# A minibinder against a Streptomyces acetyltransferase

The target was an acetyltransferase from Streptomyces.

Target sequence: MTPTLHSERLEFAPYRSEDEEDFVTLLRNEEVCRWMGQDQVPEEDLRKAFRMMLTEIYPKNLFDVWGLWHEGQYVGHAEVKKTGNVDGHELITALAPAYWGKGLGTEVVRTLLRHAADNLGLKEAYGMVGAENAASLAMAERLGFRHVRDVVGDDGSVTKMVVISTADVL

Starting binder: GLERLREKAEHARPLFEAVAAAVVASVREEFARRGIADDPAAFERKVVSLLRILGNISDRPGSFAAS

Predicted complex (target, then binder):
């Protein structure tokens, strides 16, 4: 079961059924979708995926997934999971755009890295960052991520695969 | 399509297979409940859509919208 975590400003909590609308609103936001590689999927599919987090992901401990709260306000989403993109675990963070530019993304990633090291026993973690996402590339560089390789999509878009040691940040 | 997803999944096989299996089972159960189990194309579209969300698999994967 995904544990509750805390950072300086944020609570990381497993989603409950009452959080569905917040999740759907975040992941249908065009700015968030652009950088998450989540071209607008049908709203019905977002709702089913959310409900599967509650009925399949948490009960079977398939991966860790959190809502993020700042002073009781929902501000974002975080995951640590194996994906089809890397041979390893990927860190995933989305914040509502109103909360960008405040160091919260860095705070989330550091908290996920501590969790990955301490609770999951991971020695490294990955990120996939669109080459045009300059702000997230800069954040990754400041955190100590290093470039592994470029991945080119069928549409010609470039994604940077980056990796960080869990020991180097902690 | 599914062929591309399978290729990407080979590197994360043990845990990704568990997520993919949960997705397939859930969609199969839903389609049976709705009486639409005989539409393979709709089935595949739904599975691919859910794996984009739960598996972070797409032509443009992205980990961070958080700067």
């Amino acid at each position: 079961m995904t544990p509750t975590l805390h950072s300086e400003r944020l609570e990381f909590a497993p989603y409950r059924s009452e959080d569905e609308e917040d999740f759907v609103t975040l992941l249908r936001n065009e700015e968030v979708c652009r950088w998450m590689g989540q071209d607008q999927v049908p709203e019905e599919d977002l709702r089913k995926a959310f409900r599967m987090m509650l009925t399949e992901i948490y009960p079977k401990n398939l991966f860790d997934v959190w809502g993020l709260w700042h002073e009781g306000q929902y501000v974002g989403h975080a995951e640590v999971k194996k994906t089809g993109n890397v041979d390893g675990h990927e860190l995933i963070t989305a914040l509502a755009p109103a909360y960008w530019g405040k160091g919260l993304g860095t705070e989330v990633v550091r908290t996920l890295l501590r969790h990955a090291a301490d609770n999951l026993g991971l020695k490294e973690a990955y990120g996939m960052v669109g080459a045009e996402n300059a702000a997230s590339l800069a954040m990754a560089e400041r955190l100590g991520f290093r470039h592994v390789r470029d991945v080119v999509g069928d549409d010609g878009s470039v994604t940077k695969m980056v990796v960080i040691s869990t020991a180097d940040v902690l | 399509g599914l062929e591309r997803l399978r290729e990407k999944a080979e590197h994360a096989r043990p845990l990704f297979e568990a997520v993919a299996a949960a997705v397939v089972a859930s969609v199969r159960e839903e389609f049976a409940r709705r009486g639409i189990a005989d539409d393979p194309a709709a089935f595949e579209r739904k599975v691919v859509s859910l794996l984009r969300i739960l598996g972070n698999i797409s032509d443009r994967p992205g980990s961070f919208a958080a700067s």

All structures and effects of edits described here were computed predictions, not measurements.

## The binder's first two helices and terminal loop

The first step was L15D+D59N. L15, in the binder's second helix, rested against target K82, while D59, in its terminal loop, lay against the like-charged target D154. The modelled interaction became much weaker, and the starting design remained the current lead. The variant could not be placed reliably, so its contacts were unknown. Charging a hydrophobic contact may have cost more than any relief of repulsion gained, although neither edit was tested alone.

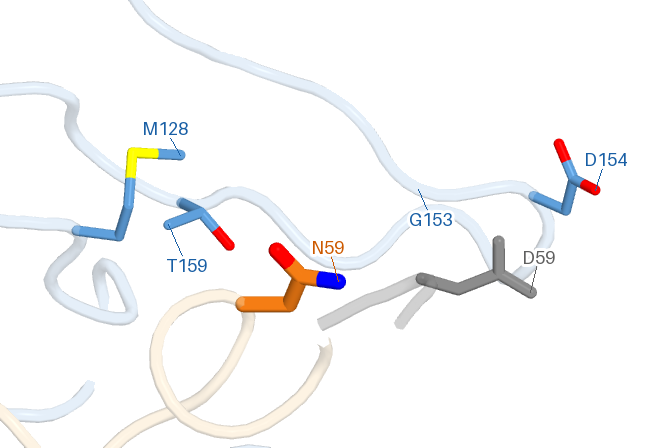
D59N near target M128, G153, D154 and T159, with the variant overlaid on the earlier pose (old side chain gray, new one orange, target residues blue). Throughout, dashed lines are the polar contacts of just the one model drawn; the text goes by what most predictions agree on, which may be fewer bonds.

Next came K8R+A25P. K8, in the binder's first helix, only grazed target G84, and A25, in its second, had no consistent partner. The pair was predicted to improve binding and became the current lead. Neither new residue added a contact, but binder H11 gained a backbone hydrogen bond with target K82 and packing against target V86, and binder A12 replaced L15 against that lysine. The benefit may have come indirectly, from a resettling of the turn between the helices.

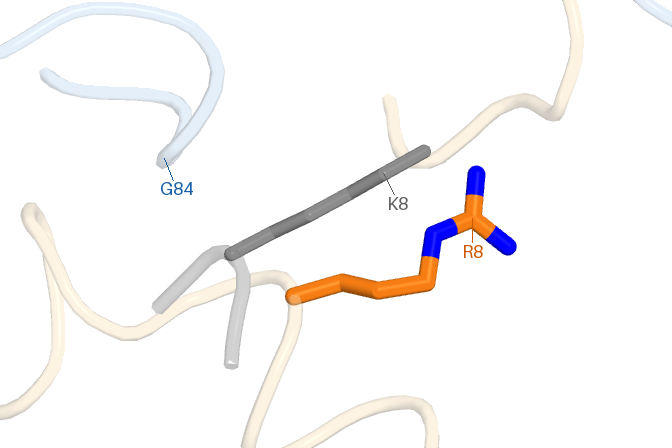
K8R beside target G84.

In A12R+R60W, the binder gave up an alanine that touched target K82 and T83, and an arginine that formed a salt bridge with target D155 and leaned on S157. The modelled interaction weakened sharply, and both edits were dropped. The binder shifted, bringing R12 to target G84 and W60 to target L27 and M36, while binder H11 lost its recently acquired contacts. Extra bulk at the turn and loss of the salt bridge were both plausible causes.

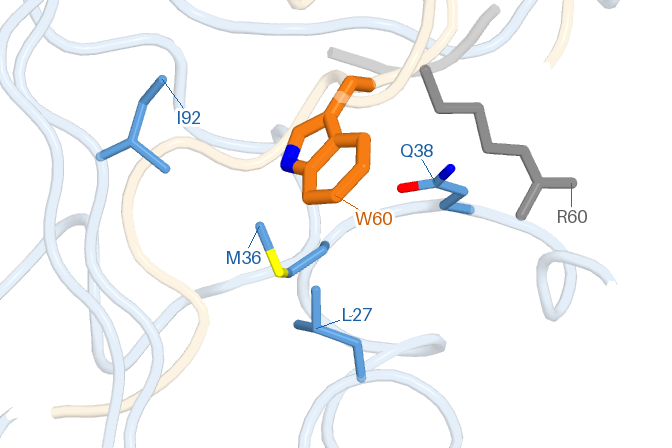
R60W with target L27, M36, Q38 and I92, the old binder overlaid on the new pose.

R60N+A66K replaced the same arginine, the partner of target D155 and S157, along with a loop alanine that sat against target T93 and L95. This step was predicted to impair binding and was not kept. Binder N60 hydrogen-bonded to target D155 and S157, and binder K66 turned to target W35 and W100. Neutral hydrogen bonds may have been a poor substitute for a charge pair, or lysine may have been too long for the alanine's niche.

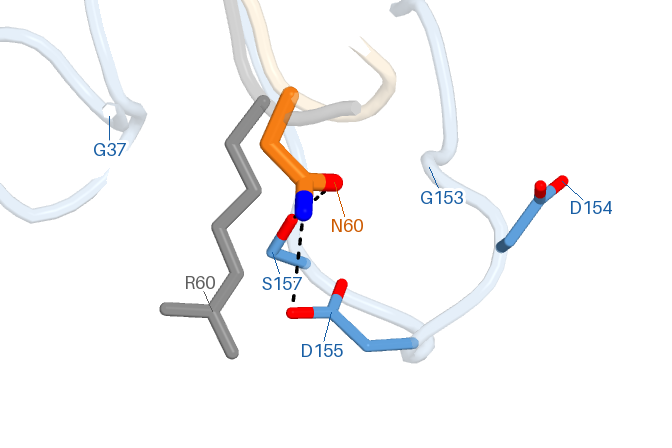
R60N among target G37, G153, D154, D155 and S157.

## The binder's third helix and its surroundings

G55L altered a glycine in the binder's third helix that made only glancing contact with target K81 and T83. The modelled interaction got stronger, and the edit joined K8R+A25P in the current lead. Leucine touched those residues just as lightly, so its own contacts did not explain the gain, although binder R60 acquired a salt bridge with target D39. Leucine favors a helix more than glycine does and may have steadied the approach to the loop.

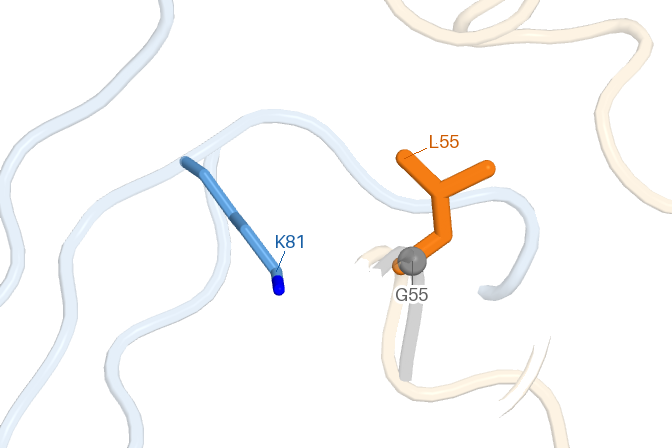
G55L next to target K81.

The following step, I53K, changed a binder side chain nestled among target V41, D45, L46 and A49. Predicted binding was impaired, so isoleucine stayed. The lysine hydrogen-bonded to target Q38 and still met L46 and A49, but no longer packed against V41 or D45. The bridge from binder R60 to target D39 also disappeared. This largely nonpolar patch apparently suited a branched hydrocarbon better than a charge, despite the nearby aspartate.

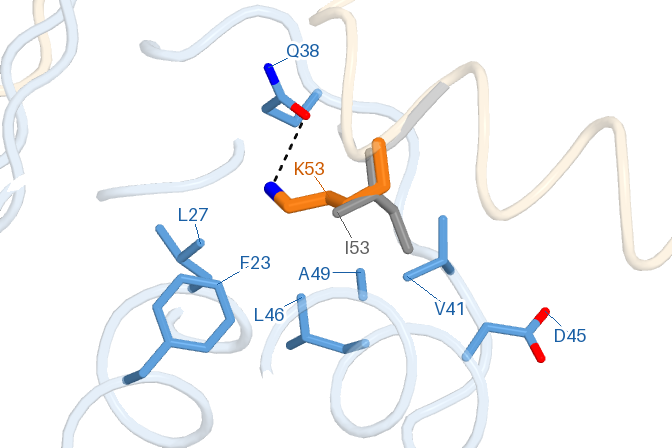
I53K with target F23, L27, Q38, V41, D45, L46 and A49.

A9L+D59R involved two peripheral binder residues: A9 brushed target G84, and D59 now only skimmed target G153. The result was a weaker modelled interaction, and the current lead stood. Binder L9 settled against target T83 and G84, while R59 made no salt bridge despite lying near target D154. Binder A12 lost target T83, and binder R60 lost target D39, suggesting that the larger residues disturbed their neighbors.

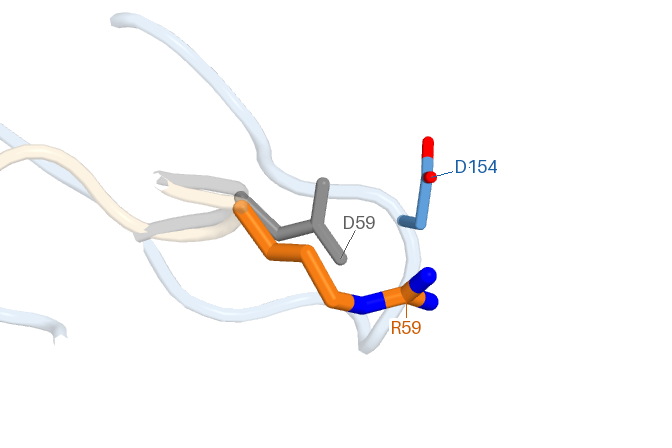
D59R near target D154.

I53L+S67A returned to the isoleucine among target V41, D45, L46 and A49. It also changed the binder's terminal serine, which touched target A135 and shared a backbone hydrogen bond with G101. Predicted binding was essentially unchanged, and the pair was not adopted. Leucine kept all the isoleucine's partners, while alanine kept the serine's and added target S136 and M139. Set beside I53K, this suggested that hydrophobic character mattered more than exact branching at position 53.

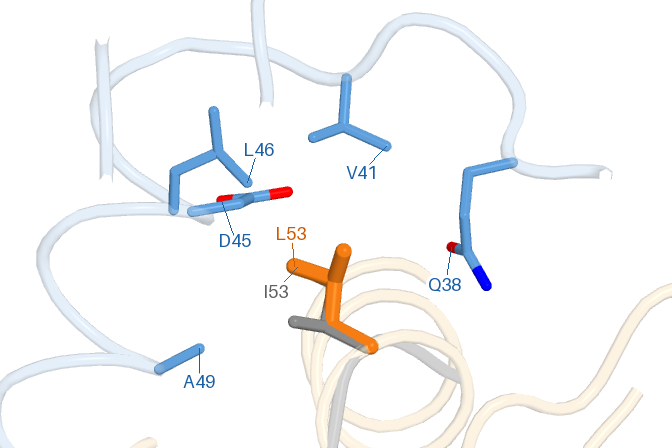
I53L among target Q38, V41, D45, L46 and A49.

K46F exchanged a third-helix lysine that formed salt bridges with target E44 and D45. The modelled interaction held about level, and the current lead kept its lysine. The phenylalanine ring lay against target D45 and K48. Its packing may have offset the lost charge pairs, or those pairs may have contributed little, as is common for salt bridges exposed to water.

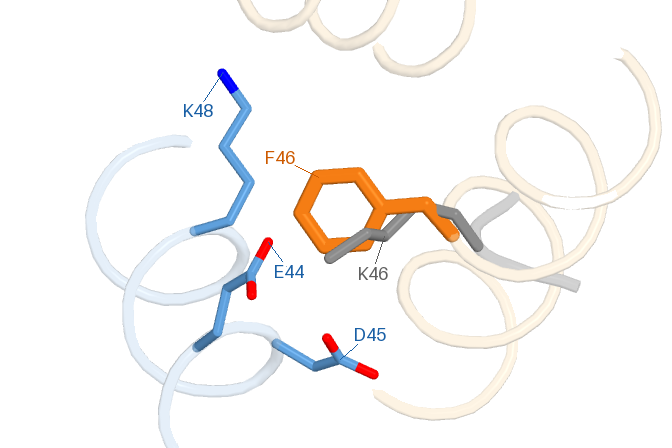
K46F beside target E44, D45 and K48.

## The junction of helix and loop, and the binder's tip

The next step was L54K+R60Q. Binder L54 packed against target A49 and M52 and made a backbone hydrogen bond with K81, while binder R60 paired with target D39 and touched S157. The combination was predicted to impair binding severely and was discarded. No dependable placement emerged from which to read new contacts. Putting a charge on a nonpolar patch, removing a salt bridge, or both could have been responsible.

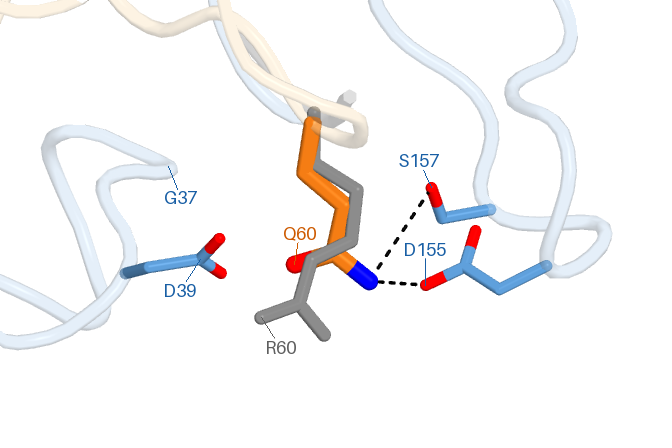
R60Q with target G37, D39, D155 and S157.

N56D changed a loop asparagine that hydrogen-bonded to target K81 and lay against both that lysine and target I92. It made little difference to predicted binding and was not carried forward. The aspartate preserved the packing and formed a salt bridge with target K81, but it also sat close to target E79. Attraction and repulsion probably came near to cancelling.

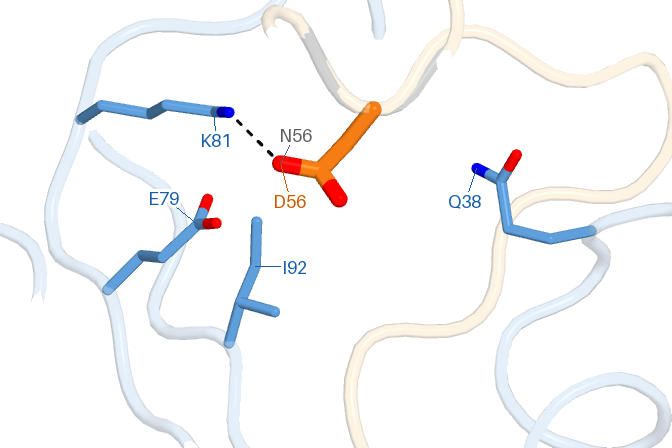
N56D among target Q38, E79, K81 and I92.

A22L+S67Q replaced a second-helix alanine facing target E56 and the terminal serine at target G101 and A135. The modelled interaction was neither clearly stronger nor weaker, leaving the current lead in place. Binder L22 additionally reached target K60. Binder Q67 touched target W100 and A135, and its backbone hydrogen bond moved to target G105. These gains may have been balanced by the loss of packing between binder A18 and target L62, and between binder A66 and target T93.

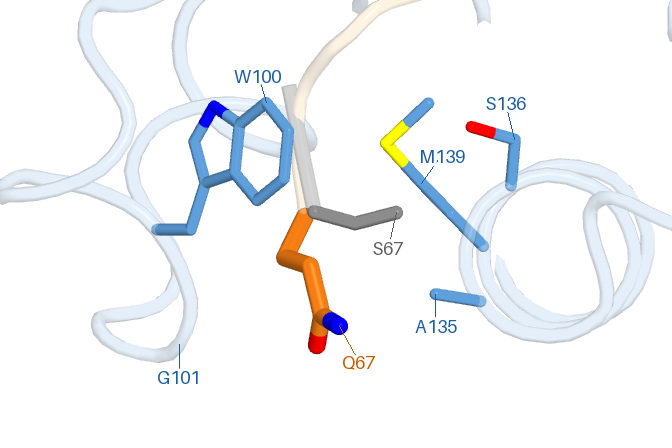
S67Q with target W100, G101, A135, S136 and M139.

In L54G+P61Y, the edits fell on the leucine covering target A49 and M52 and on a loop proline resting against target N85 and M128. A much weaker modelled interaction followed, and neither edit was retained. Glycine kept the backbone hydrogen bond with target K81 but lost the packing, whereas tyrosine kept the proline's partners and added target V151 and T159. The added surface seemingly could not compensate for losing the leucine side chain, the proline's rigidity, or both.

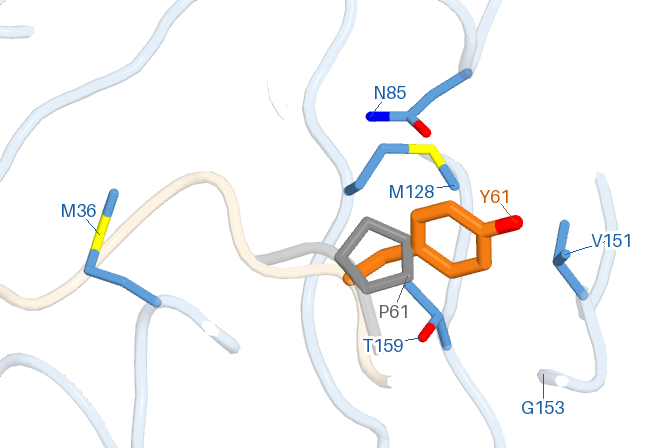
P61Y among target M36, N85, M128, V151, G153 and T159.

L54F+S67I again changed the leucine at target A49 and M52, this time with the serine at target G101 and A135. Predicted binding stayed about the same, as did the current lead. Phenylalanine preserved the leucine's contacts and extended to target I57 and F63, while binder I67 still touched target A135 but lost the backbone hydrogen bond. Together with the lysine and glycine variants, this pointed to a need for hydrophobic bulk at position 54, though each had a companion edit.

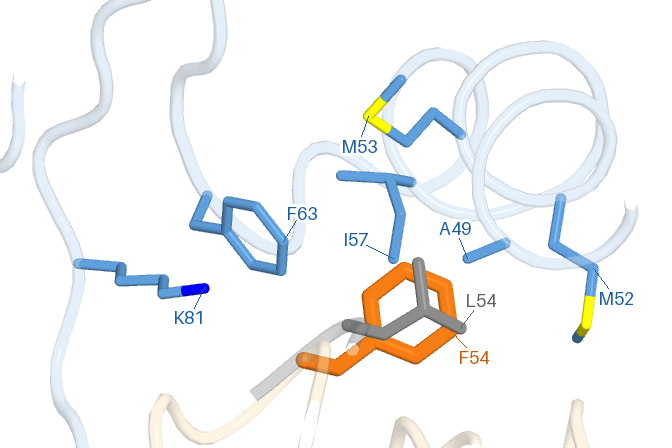
L54F with target A49, M52, M53, I57, F63 and K81.

## The face of the second helix and the middle of the loop

L15W enlarged a binder residue that, in the current lead, lay against target L62 and F63. The edit was predicted to impair binding and was set aside. Tryptophan contacted target F63, K81, K82 and T83, and binder H11 made new hydrogen bonds. However, binder A18 lost target L62, and binder L54 lost target A49. The large ring probably made its own contacts at the expense of the fit of both helices.

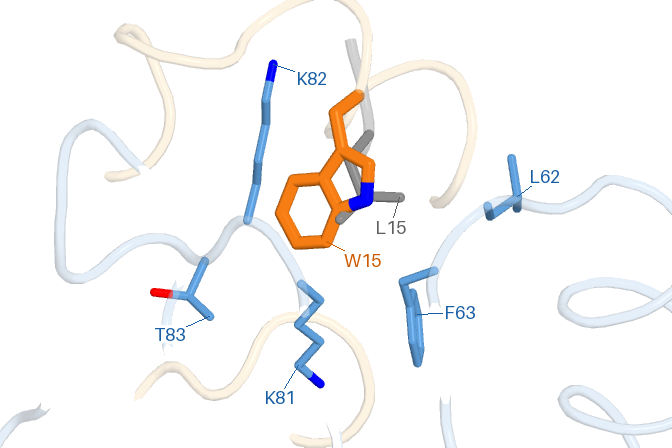
L15W among target L62, F63, K81, K82 and T83.

V27Y+P61L replaced a second-helix valine that scarcely reached target K48 and the proline lying on target N85 and M128. The modelled interaction got weaker, and the pair was left out. Binder Y27 packed against target K48, which lost its packing with binder E30. Binder L61 kept target N85 but not M128. As with P61Y, the hydrogen bond from binder N56 to target K81 vanished, consistent with proline helping to shape the loop, although its role was never isolated.

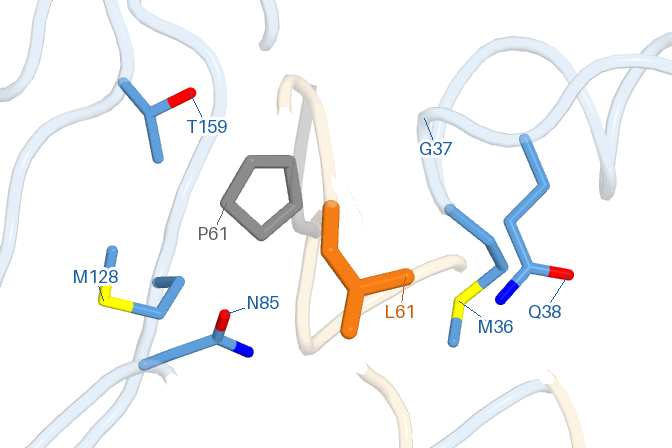
P61L with target M36, G37, Q38, N85, M128 and T159.

## The interface as a whole

The best design carried K8R+A25P+G55L, and its modelled interaction was much stronger than that of the starting binder.

Final binder: GLERLRERAEHARPLFEAVAAAVVPSVREEFARRGIADDPAAFERKVVSLLRILLNISDRPGSFAAS

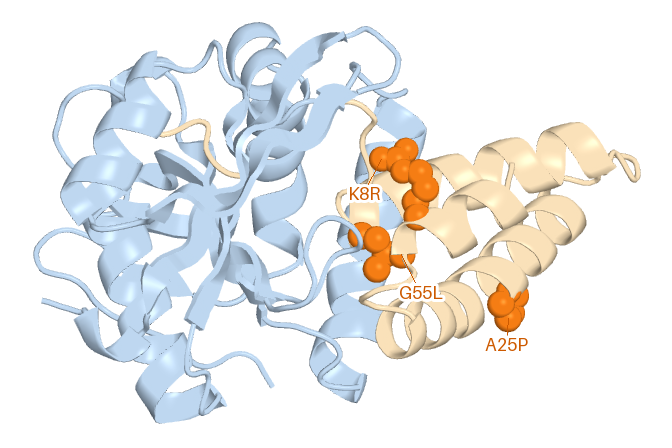
The final complex, with the target pale blue, the binder pale orange and the side chains that differ from the start shown as orange spheres.

The predictions favored a binder with hydrophobic helical contacts: isoleucine or leucine at position 53 against target V41, L46 and A49, leucine or phenylalanine at 54 against target A49 and M52, and leucine at 15 against target L62 and F63. The gains came from edits with little direct contact, namely leucine at 55 and the combination of R8 and P25.

In the binder's loop, the predictions favored keeping R60 near target D39 and D155, and P61 against target N85 and M128, on the evidence of paired edits. Binder G62 through A65 were never varied, but supplied a network of backbone hydrogen bonds and placed F64 among target L91, V109, V129 and M139. Binder positions 22, 46, 56 and 67 accepted the substitutions tried without predicted benefit.

The predictions argued against lysine at binder position 53 and tryptophan at 15. Less directly, they disfavored a charge at 15 or 54, glycine at 54, larger residues at 9, 12 or 66, and replacement of D59. Additional contacts did not strengthen the modelled interaction reliably, especially when they displaced packing already in place.